Nanobody variants against a Vulcanisaeta ACT domain protein

This site on an amino acid-binding ACT domain protein from Vulcanisaeta posed a mixed chemical problem. Its strands were rich in leucine, alanine and tyrosine, while its helices set both acidic and basic side chains among more leucines. A binder had to cover nonpolar surface without leaving buried charges unpaired.

Target sequence: MSTGANFLRMIEDMQRLFTKLYDLAMTIQGGVFIIHVAIPNEPGTLGRVLTTIEAATGLNLLLAYAYGWPGEAIGYALLVYPAGNSDEMGKKLVEASKSAGAIILGAYKIENKML

Starting nanobody (VHH): QVQLQESGGGLVQAGGSLRLSCTTSGFIFGVPAVSWFRQAPGEEREFVGAIAELSGRTYYADSVKGRFTISRDNAKNTFYLQMNSLKTEDTAVYYCAAQDIFVSNVASESDYDYWGQGTQVTVSS

The predicted pose of the binder on its target:
């Protein structure tokens, strides 16, 4: 049993994710939108959802992290997009995601503006 | 456990063609991005091209544009690099690499956490 090695790997994976998220949130002009979705756990489904979102919004996906449990019918993803100058785009992201068949678990905006 | 395995390397005459394969396993929701890098002896490893599986977009280094094509099978567990019009300067060890957290800068070597062991391509004149 290699519990210590598994724990260290988990810490490294979380650190990688946080580092990438932090960098995007701090360097992208206007910050980022993060949407947390549930989708069918079937091959190709996430790709089709992302294609639909891009077609509806014109936004480039900055980061995607998919996770879930083997054999479960539902998978999950965190999707990160540029927020730009338009809070309205957050609404478009949520609507496009629903139209693509995703269930919205959460939607967040992280801003990086000076006071 | 994520694993990548390259195959298809070998010796080929200049002007010829070769197809490399990268078989992936251990990804639950498919591979977000797969890329090919190459390294000639004594040189830095360089980006060749990538497919952002989630969007279906492909990207290529200028030195291979129009000659190399990246594709995948329907099961999305094997990725191909089709190399046409090969030149002696294409001689290198070719590596496939994968992201498990997709980041849009697909040419950045440091954003790939899984690497194959490499396959040798030798282009003779």
């Amino acid at each position: 049993m290699s519990t210590g090695a598994n724990f260290l790997r988990m810490i490294e994976d979380m650190q990688r994710l946080f580092t990438k998220l932090y960098d995007l949130a701090m360097t992208i002009q206007g910050g980022v939108f993060i949407i947390h979705v549930a989708i069918p756990n079937e091959p190709g489904t996430l790709g089709r959802v992302l294609t639909t979102i891009e077609a509806a919004t014109g936004l480039n996906l900055l980061l995607a992290y998919a996770y879930g449990w083997p054999g479960e019918a539902i998978g999950y993803a965190l999707l990160v997009y540029p927020a730009g100058n338009s809070d309205e785009m957050g609404k478009k992201l949520v609507e496009a995601s629903k139209s693509a068949g995703a269930i919205i678990l959460g939607a967040y905006k992280i801003e990086n503006k000076m006071l | 456990q994520v694993q990548l395995q390259e195959s298809g390397g070998g010796l080929v005459q200049a002007g010829g063609s070769l197809r490399l394969s990268c078989t992936t396993s251990g990804f639950i929701f498919g591979v977000p991005a797969v890329s090919w890098f190459r390294q000639a002896p004594g040189e830095e490893r360089e980006f060749v091209g990538a497919i952002a599986e989630l969007s279906g977009r492909t990207y290529y280094a200028d030195s291979v544009k129009g000659r190399f094509t990246i594709s995948r099978d329907n099961a999305k567990n094997t990725f191909y690099l089709q190399m046409n019009s090969l030149k002696t300067e294409d001689t290198a060890v070719y590596y496939c690499a994968a992201q498990d957290i997709f980041v849009s800068n697909v040419a950045s070597e440091s954003d790939y956490d899984y690497w194959g062991q490499g396959t040798q391509v030798t282009v003779s004149s």

All structures and outcomes were computed, so statements about binding describe how good an interface looked in prediction, with no experiment behind them. Numbering is sequential along each chain and follows no antibody scheme. Each step mutated the template, the best design up to that point. Target residues are identified as such, and all others belong to the nanobody.

Step 1. Phe29Gly + Pro32Gln was predicted to bind more tightly than the start and became the template. In CDR1, Phe29 had covered target Asn41, Ala66, Tyr67, Gly68 and Gly75, whereas glycine only grazed that alanine. Position 32 made no lasting contact in either form. Elsewhere, Asp113 replaced Asp111 in a salt bridge to target Lys20, and Tyr114 gained a hydrogen bond to target Arg16. These CDR3 shifts may explain a gain that the local contacts did not.

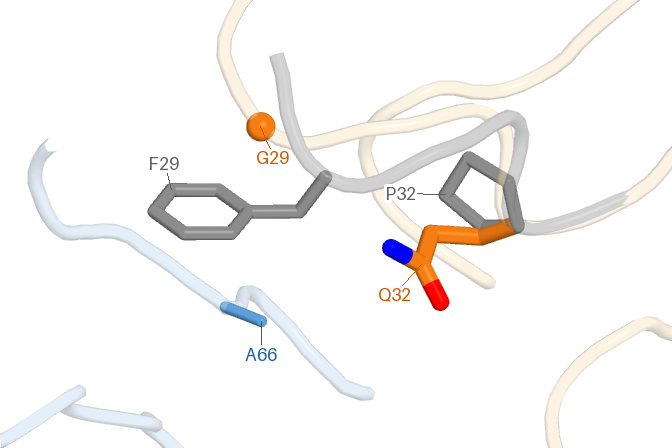
Phe29Gly + Pro32Gln near target Ala66, with the old binder laid onto the new pose, old side chains in gray, new ones in orange and target residues in blue. The close-ups each come from a single predicted structure, whose polar contacts are dashed; the discussion ignores those that don't recur across predictions.

Step 2. Ile28Gln + Asp111Thr was predicted to be helpful and was carried forward. Ile28 had no stable contact in the template, and Gln28 just reached target Arg9. Position 111 brushed target Lys20 before and after. Such faint contacts left the improvement unexplained.

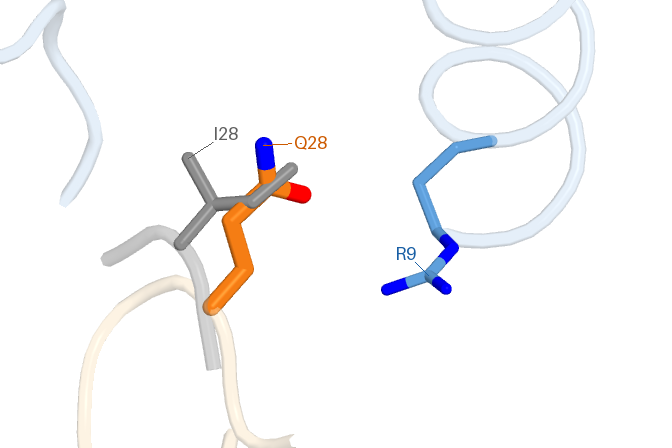
Ile28Gln beside target Arg9.

Step 3. Ser104Gly + Asp113Asn was predicted to be very harmful and was dropped. No reliable pose emerged. Ser104 had paired backbone to backbone with target Leu62, and Asp113 had formed salt bridges with target Arg16 and Lys20. A more flexible backbone, the lost charge or both could have unsettled CDR3.

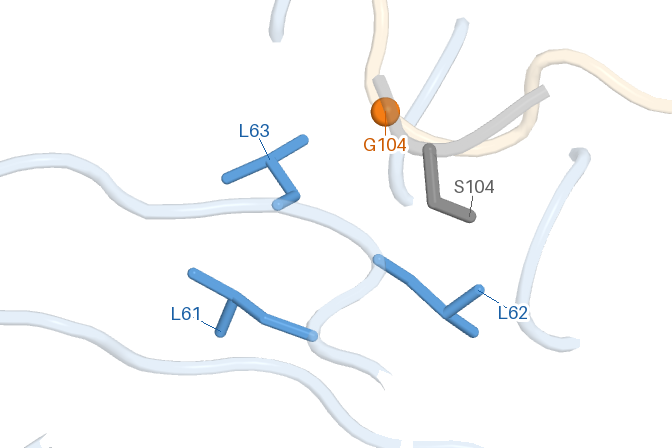
Ser104Gly with target Leu61, Leu62 and Leu63.

Step 4. With Arg57Tyr + Ser104Phe, predicted binding was weaker, and the template stood. Neither residue at 57 held a steady contact. Phe104 kept the backbone bond to target Leu62 and reached target Leu24, while Val103 gained packing against target Lys20. The added contacts gave no clear reason for the decline.

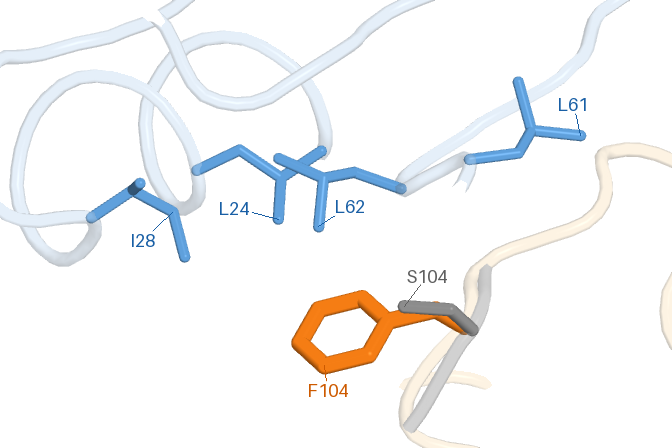
Ser104Phe among target Leu24, Ile28, Leu61 and Leu62.

Step 5. Asp100Gln + Val103Met was predicted to bind far more weakly and was set aside. The complex could not be modelled with confidence. Asp100 had formed a salt bridge with target Arg16, and Val103 had rested on target Leu63. Glutamine lacked the charge for that bridge, and the longer methionine may also have fitted poorly.

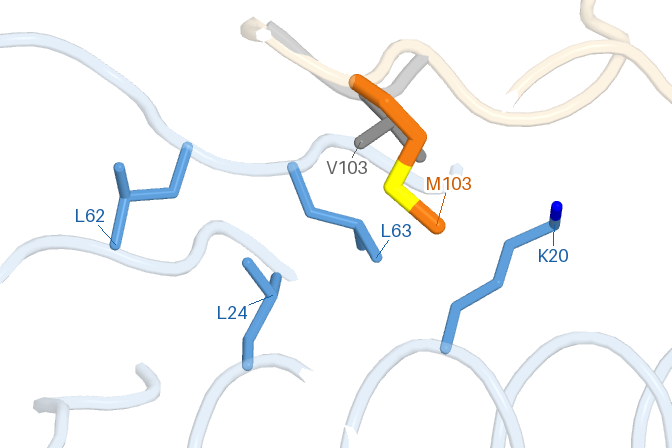
Val103Met, laid onto the earlier design's pose, with target Lys20, Leu24, Leu62 and Leu63.

Step 6. Arg57Asn + Phe102Ile was predicted to do great harm and was not kept. Its placement on the target was uncertain. Phe102 had lain against target Leu61 and Ala64, with a backbone hydrogen bond to the latter. Since Arg57 had no steady partner in this template, trading the ring for a β-branched side chain seemed the likelier cause.

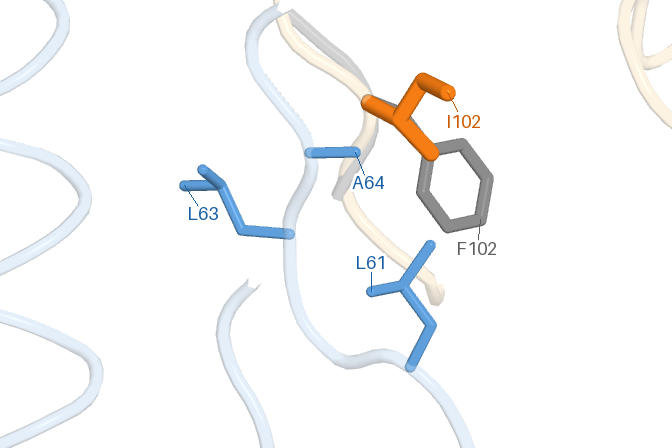
Phe102Ile with target Leu61, Leu63 and Ala64.

Step 7. Gln28Tyr + Leu54Phe + Phe102Tyr + Tyr114Trp gave tighter predicted binding and became the template. Tyr28 packed against target Arg9, which glutamine had only brushed. In CDR2, position 54 kept target Leu50 and exchanged target Leu46 for Gly47 and Leu61. Tyr102 retained the phenylalanine's contacts and added target Leu63, which Val103 released. Trp114 lay against target Arg16 where tyrosine had hydrogen-bonded. Broader aromatic packing plausibly helped, though no single mutation could be credited.

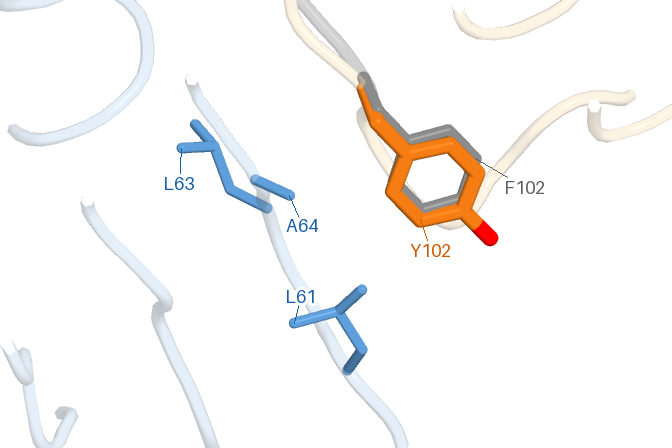
Phe102Tyr with target Leu61, Leu63 and Ala64.

Step 8. For Asp100Ser + Thr111Gln, the prediction was much weaker binding, so the template stayed. Ser100 lost the salt bridge to target Arg16 and only skimmed the surface. Gln111 hydrogen-bonded to target Lys20, which threonine had scarcely touched. Neither those bonds nor removing a like charge near target Asp13 appeared to make up for the bridge.

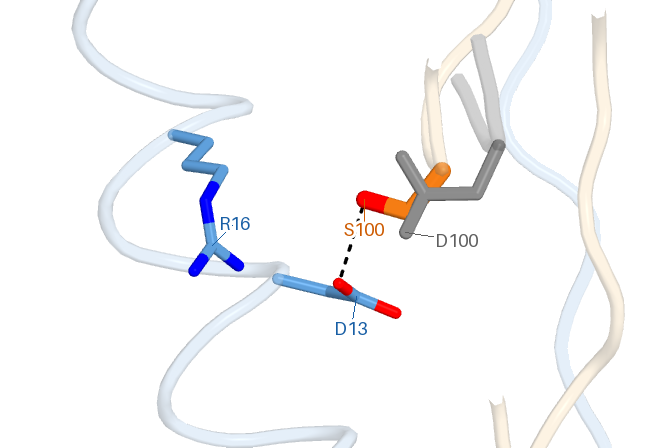
Asp100Ser beside target Asp13 and Arg16.

Step 9. Tyr102Phe + Thr111Gly was predicted to be very harmful and was discarded. It yielded no dependable pose. Tyr102 had covered target Leu61, Leu63 and Ala64, and Thr111 had lightly touched target Lys20. Earlier templates had accommodated Phe102, so glycine may have loosened the loop, although the hydroxyl could have mattered in this background.

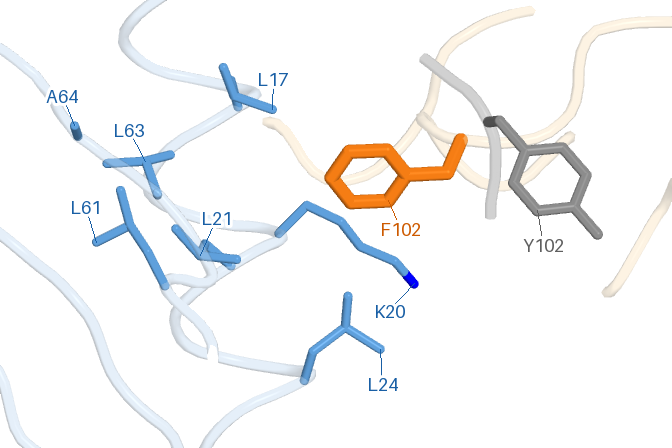
Tyr102Phe among target Leu17, Lys20, Leu61, Leu63 and Ala64.

Step 10. Gly29Phe + Phe54Trp was predicted to bind more tightly and was adopted. Phe29 covered target Ala66, Tyr67 and Gly68, where glycine had made no stable contact. Trp54 kept target Leu50 and Leu61 and traded target Gly47 for Glu54. Tyr28 also settled on target Pro70, while Val103 packing and a Thr111 backbone hydrogen bond engaged target Lys20. The added ring surface probably buried more of the site, but both removing and restoring Phe29 had accompanied gains, leaving its own contribution unclear.

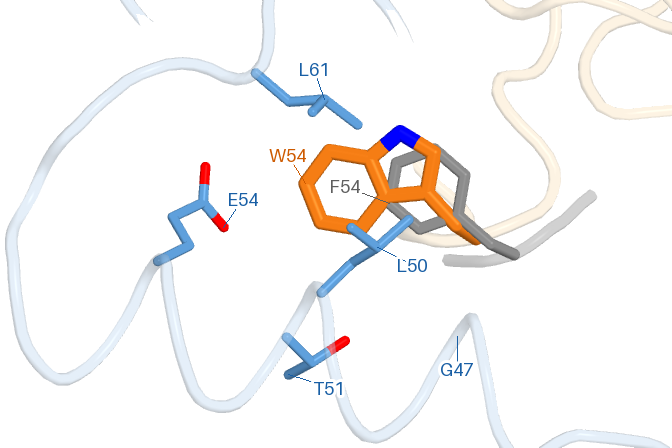
Phe54Trp with target Gly47, Leu50, Thr51, Glu54 and Leu61.

Step 11. Tyr102Trp + Val103Ala weakened predicted binding greatly and was dropped. No trustworthy pose was found. The indole may have been too bulky for the tyrosine's place on target Leu61, Leu63 and Ala64, and alanine shortened the side chain that had met target Lys20.

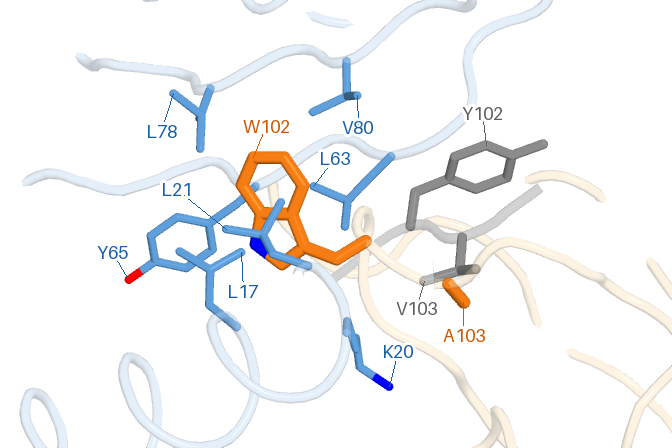
Tyr102Trp + Val103Ala, laid onto the earlier design's pose, with target Leu17, Lys20, Leu63 and Tyr65.

Step 12. Trp54Glu + Ser104Met was predicted to bind far more weakly, leaving the template unchanged. Of the tryptophan's partners, glutamate kept only target Leu50, and it brought negative charge toward the target's own Glu54. Met104 preserved the backbone bond to target Leu62 and added target Asn60, while Thr111 lost its bond to target Lys20. Lost aromatic cover was a plausible cause.

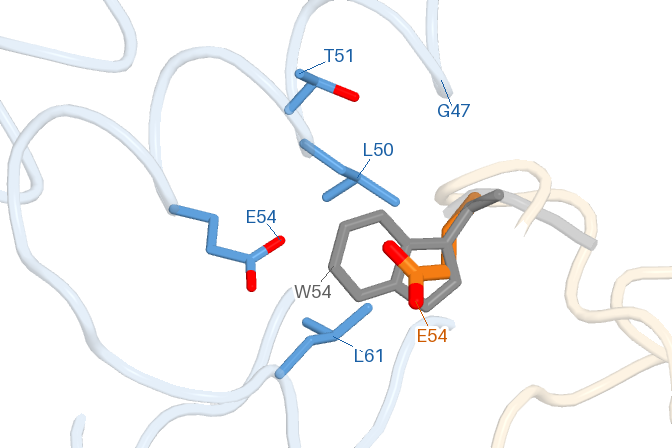
Trp54Glu with target Leu50, Glu54 and Leu61.

Step 13. Tyr28Met + Trp114Asp was predicted to be harmful and was not retained. The two rings had rested on target Pro70 and Arg16, respectively, and neither replacement held a contact. Even the acidic Asp114 formed no bridge to the arginine. New contacts from Ile101 to target Lys20 and from Val103 to target Leu63 apparently did not compensate.

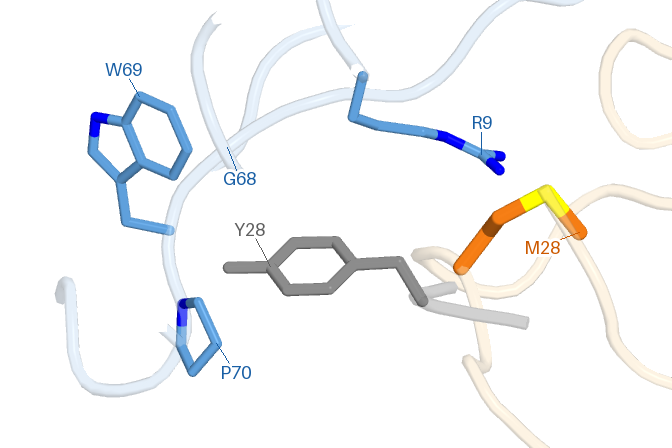
Tyr28Met with target Arg9, Gly68, Trp69 and Pro70.

Step 14. Gly26Arg + Asp100Asn was predicted to bind more weakly and was set aside. Arg26 lost the glycine's faint contact with target Arg9, and Trp54 slipped off target Glu54. Asn100 replaced the salt bridge with hydrogen bonds to target Asp13 and Arg16, perhaps a partial substitute for the charge.

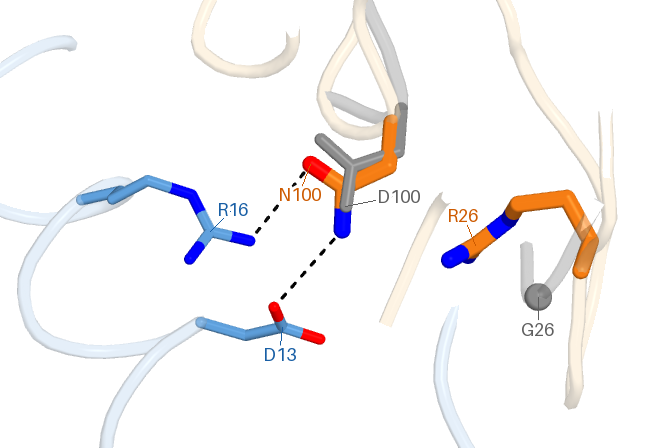
Gly26Arg + Asp100Asn with target Asp13 and Arg16.

Step 15. With Tyr28Ile + Tyr102Ser, predicted binding fell sharply, and the template stood. The variant could not be placed reliably. It removed one ring from target Pro70 and another from target Leu61, Leu63 and Ala64. As in step 6, the result was consistent with a need for an aromatic residue at 102.

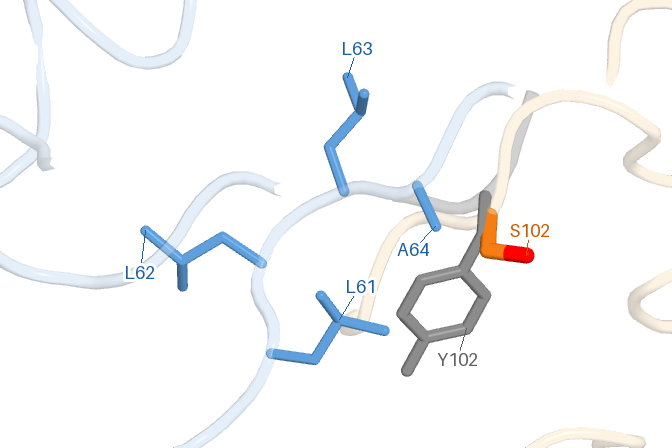
Tyr102Ser with target Leu61, Leu62, Leu63 and Ala64.

Step 16. Gln32Val + Asp100Tyr + Ile101Phe + Ser104Ile was predicted to be very harmful and was discarded. Gln32 had only brushed target Leu46, but Asp100 had paired with target Arg16 and Ser104 with target Leu62. Ile101 had nestled among target Arg16, Leu17, Lys20, Leu63 and Tyr65. With four mutations and no credible pose, the cause could not be assigned.

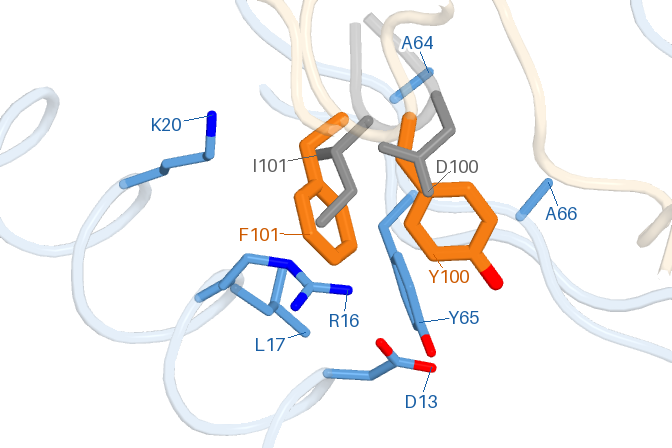
Asp100Tyr + Ile101Phe with target Asp13, Arg16, Leu17, Lys20 and Tyr65.

Step 17. Tyr28Leu + Ile101Leu was predicted to bind much more weakly and was not kept. Leu28 still met target Pro70. Leu101 retained the isoleucine's partners except target Arg16, and Thr111 lost its bond to target Lys20. So large a drop from modest changes suggested that side-chain shape mattered at 101, though losing the ring at 28 may have contributed.

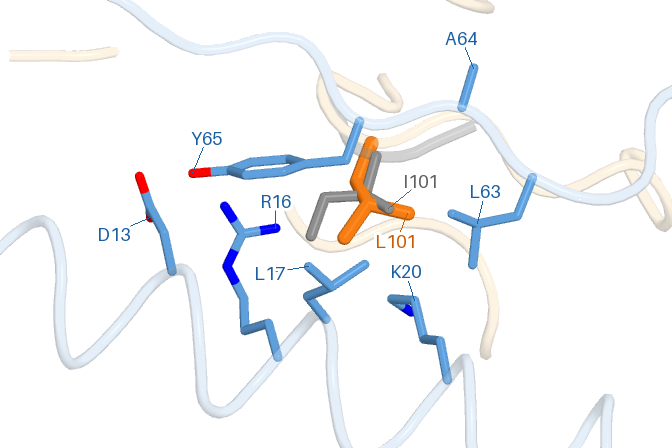
Ile101Leu among target Arg16, Leu17, Lys20, Leu63 and Tyr65.

Step 18. Arg57Glu + Ile101Phe did great harm in the prediction and was dropped. In this template Arg57 formed a salt bridge with target Glu54, which the charge reversal removed. Phe101 gained target Asp13 but lost target Leu63. Tyr102 also lost packing on target Leu63 and Ala64, and Trp54 on target Glu54. The larger ring may have pushed CDR3 off the strand.

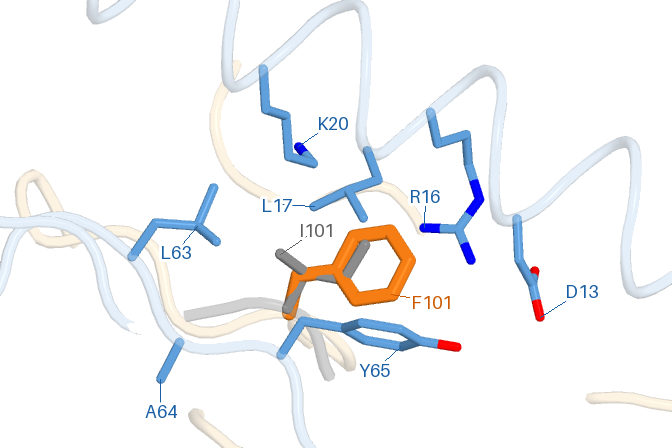
Ile101Phe among target Asp13, Arg16, Lys20, Leu63 and Tyr65.

Step 19. Tyr28Ile + Trp54Phe + Ile101Thr + Trp114Tyr was predicted to bind far more weakly and was not adopted. Position 28 moved from target Pro70 to Arg9, and Phe54 kept only target Leu50. The smaller, polar Thr101 lost target Arg16 and Leu17, Tyr114 hydrogen-bonded to that arginine instead of packing, and Tyr102 left target Leu63. Thinner nonpolar contact across the site was the likely cost.

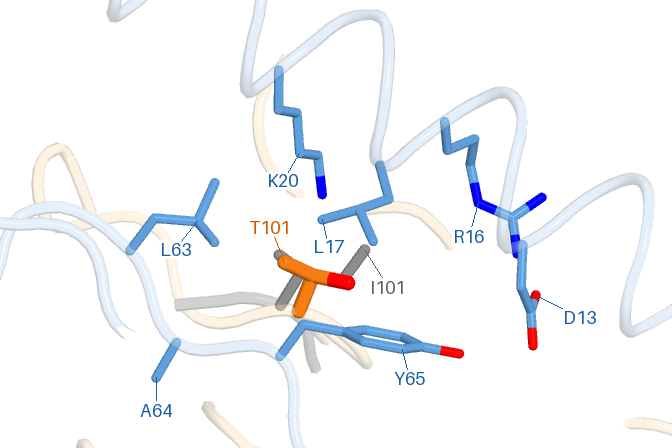
Ile101Thr among target Arg16, Leu17, Lys20, Leu63 and Tyr65.

The best design overall was the template from step 10, predicted to bind far more tightly than the start, with a confidently modelled interface. Its net changes were Ile28Tyr + Pro32Gln + Leu54Trp + Phe102Tyr + Asp111Thr + Tyr114Trp.

Final sequence: QVQLQESGGGLVQAGGSLRLSCTTSGFYFGVQAVSWFRQAPGEEREFVGAIAEWSGRTYYADSVKGRFTISRDNAKNTFYLQMNSLKTEDTAVYYCAAQDIYVSNVASESTYDWWGQGTQVTVSS

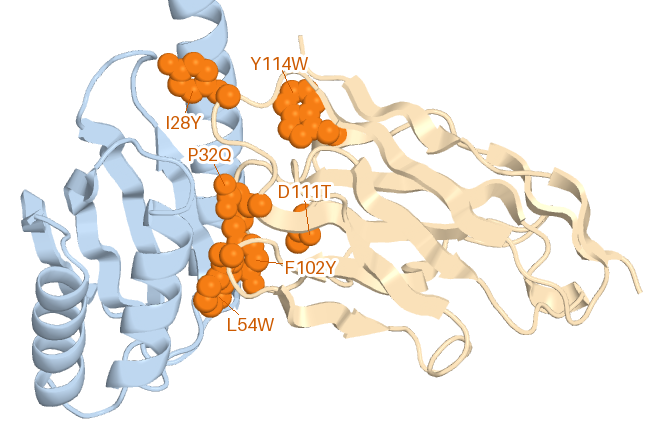
The whole final complex, with the target in pale blue, the binder in pale orange and side chains that differ from the start as orange spheres.

Because mutations always came in groups, the preferences at single positions remained inferences. The predictions favored a CDR3 spanning helix and strand, with isoleucine at 101 between them and a single aromatic ring, preferably tyrosine, at 102. Valine followed at 103 and serine at 104, and the backbones of 102 and 104 bonded to target Ala64 and Leu62. Aspartates at 100 and 113 met the positive patch of target Arg16 and Lys20, supported by Thr111 and Trp114.

Around that core, the predictions favored a large aromatic at 54 over target Leu50 and Leu61, arginine at 57 opposite target Glu54, and, less certainly, rings at 28 and 29 along target Ala66 to Pro70. They disfavored variants that neutralized either aspartate, reshaped Ile101, removed or enlarged the ring system at 102, put glycine at 104 or 111, added bulk at 104, or placed an acid at 54, 57 or 114.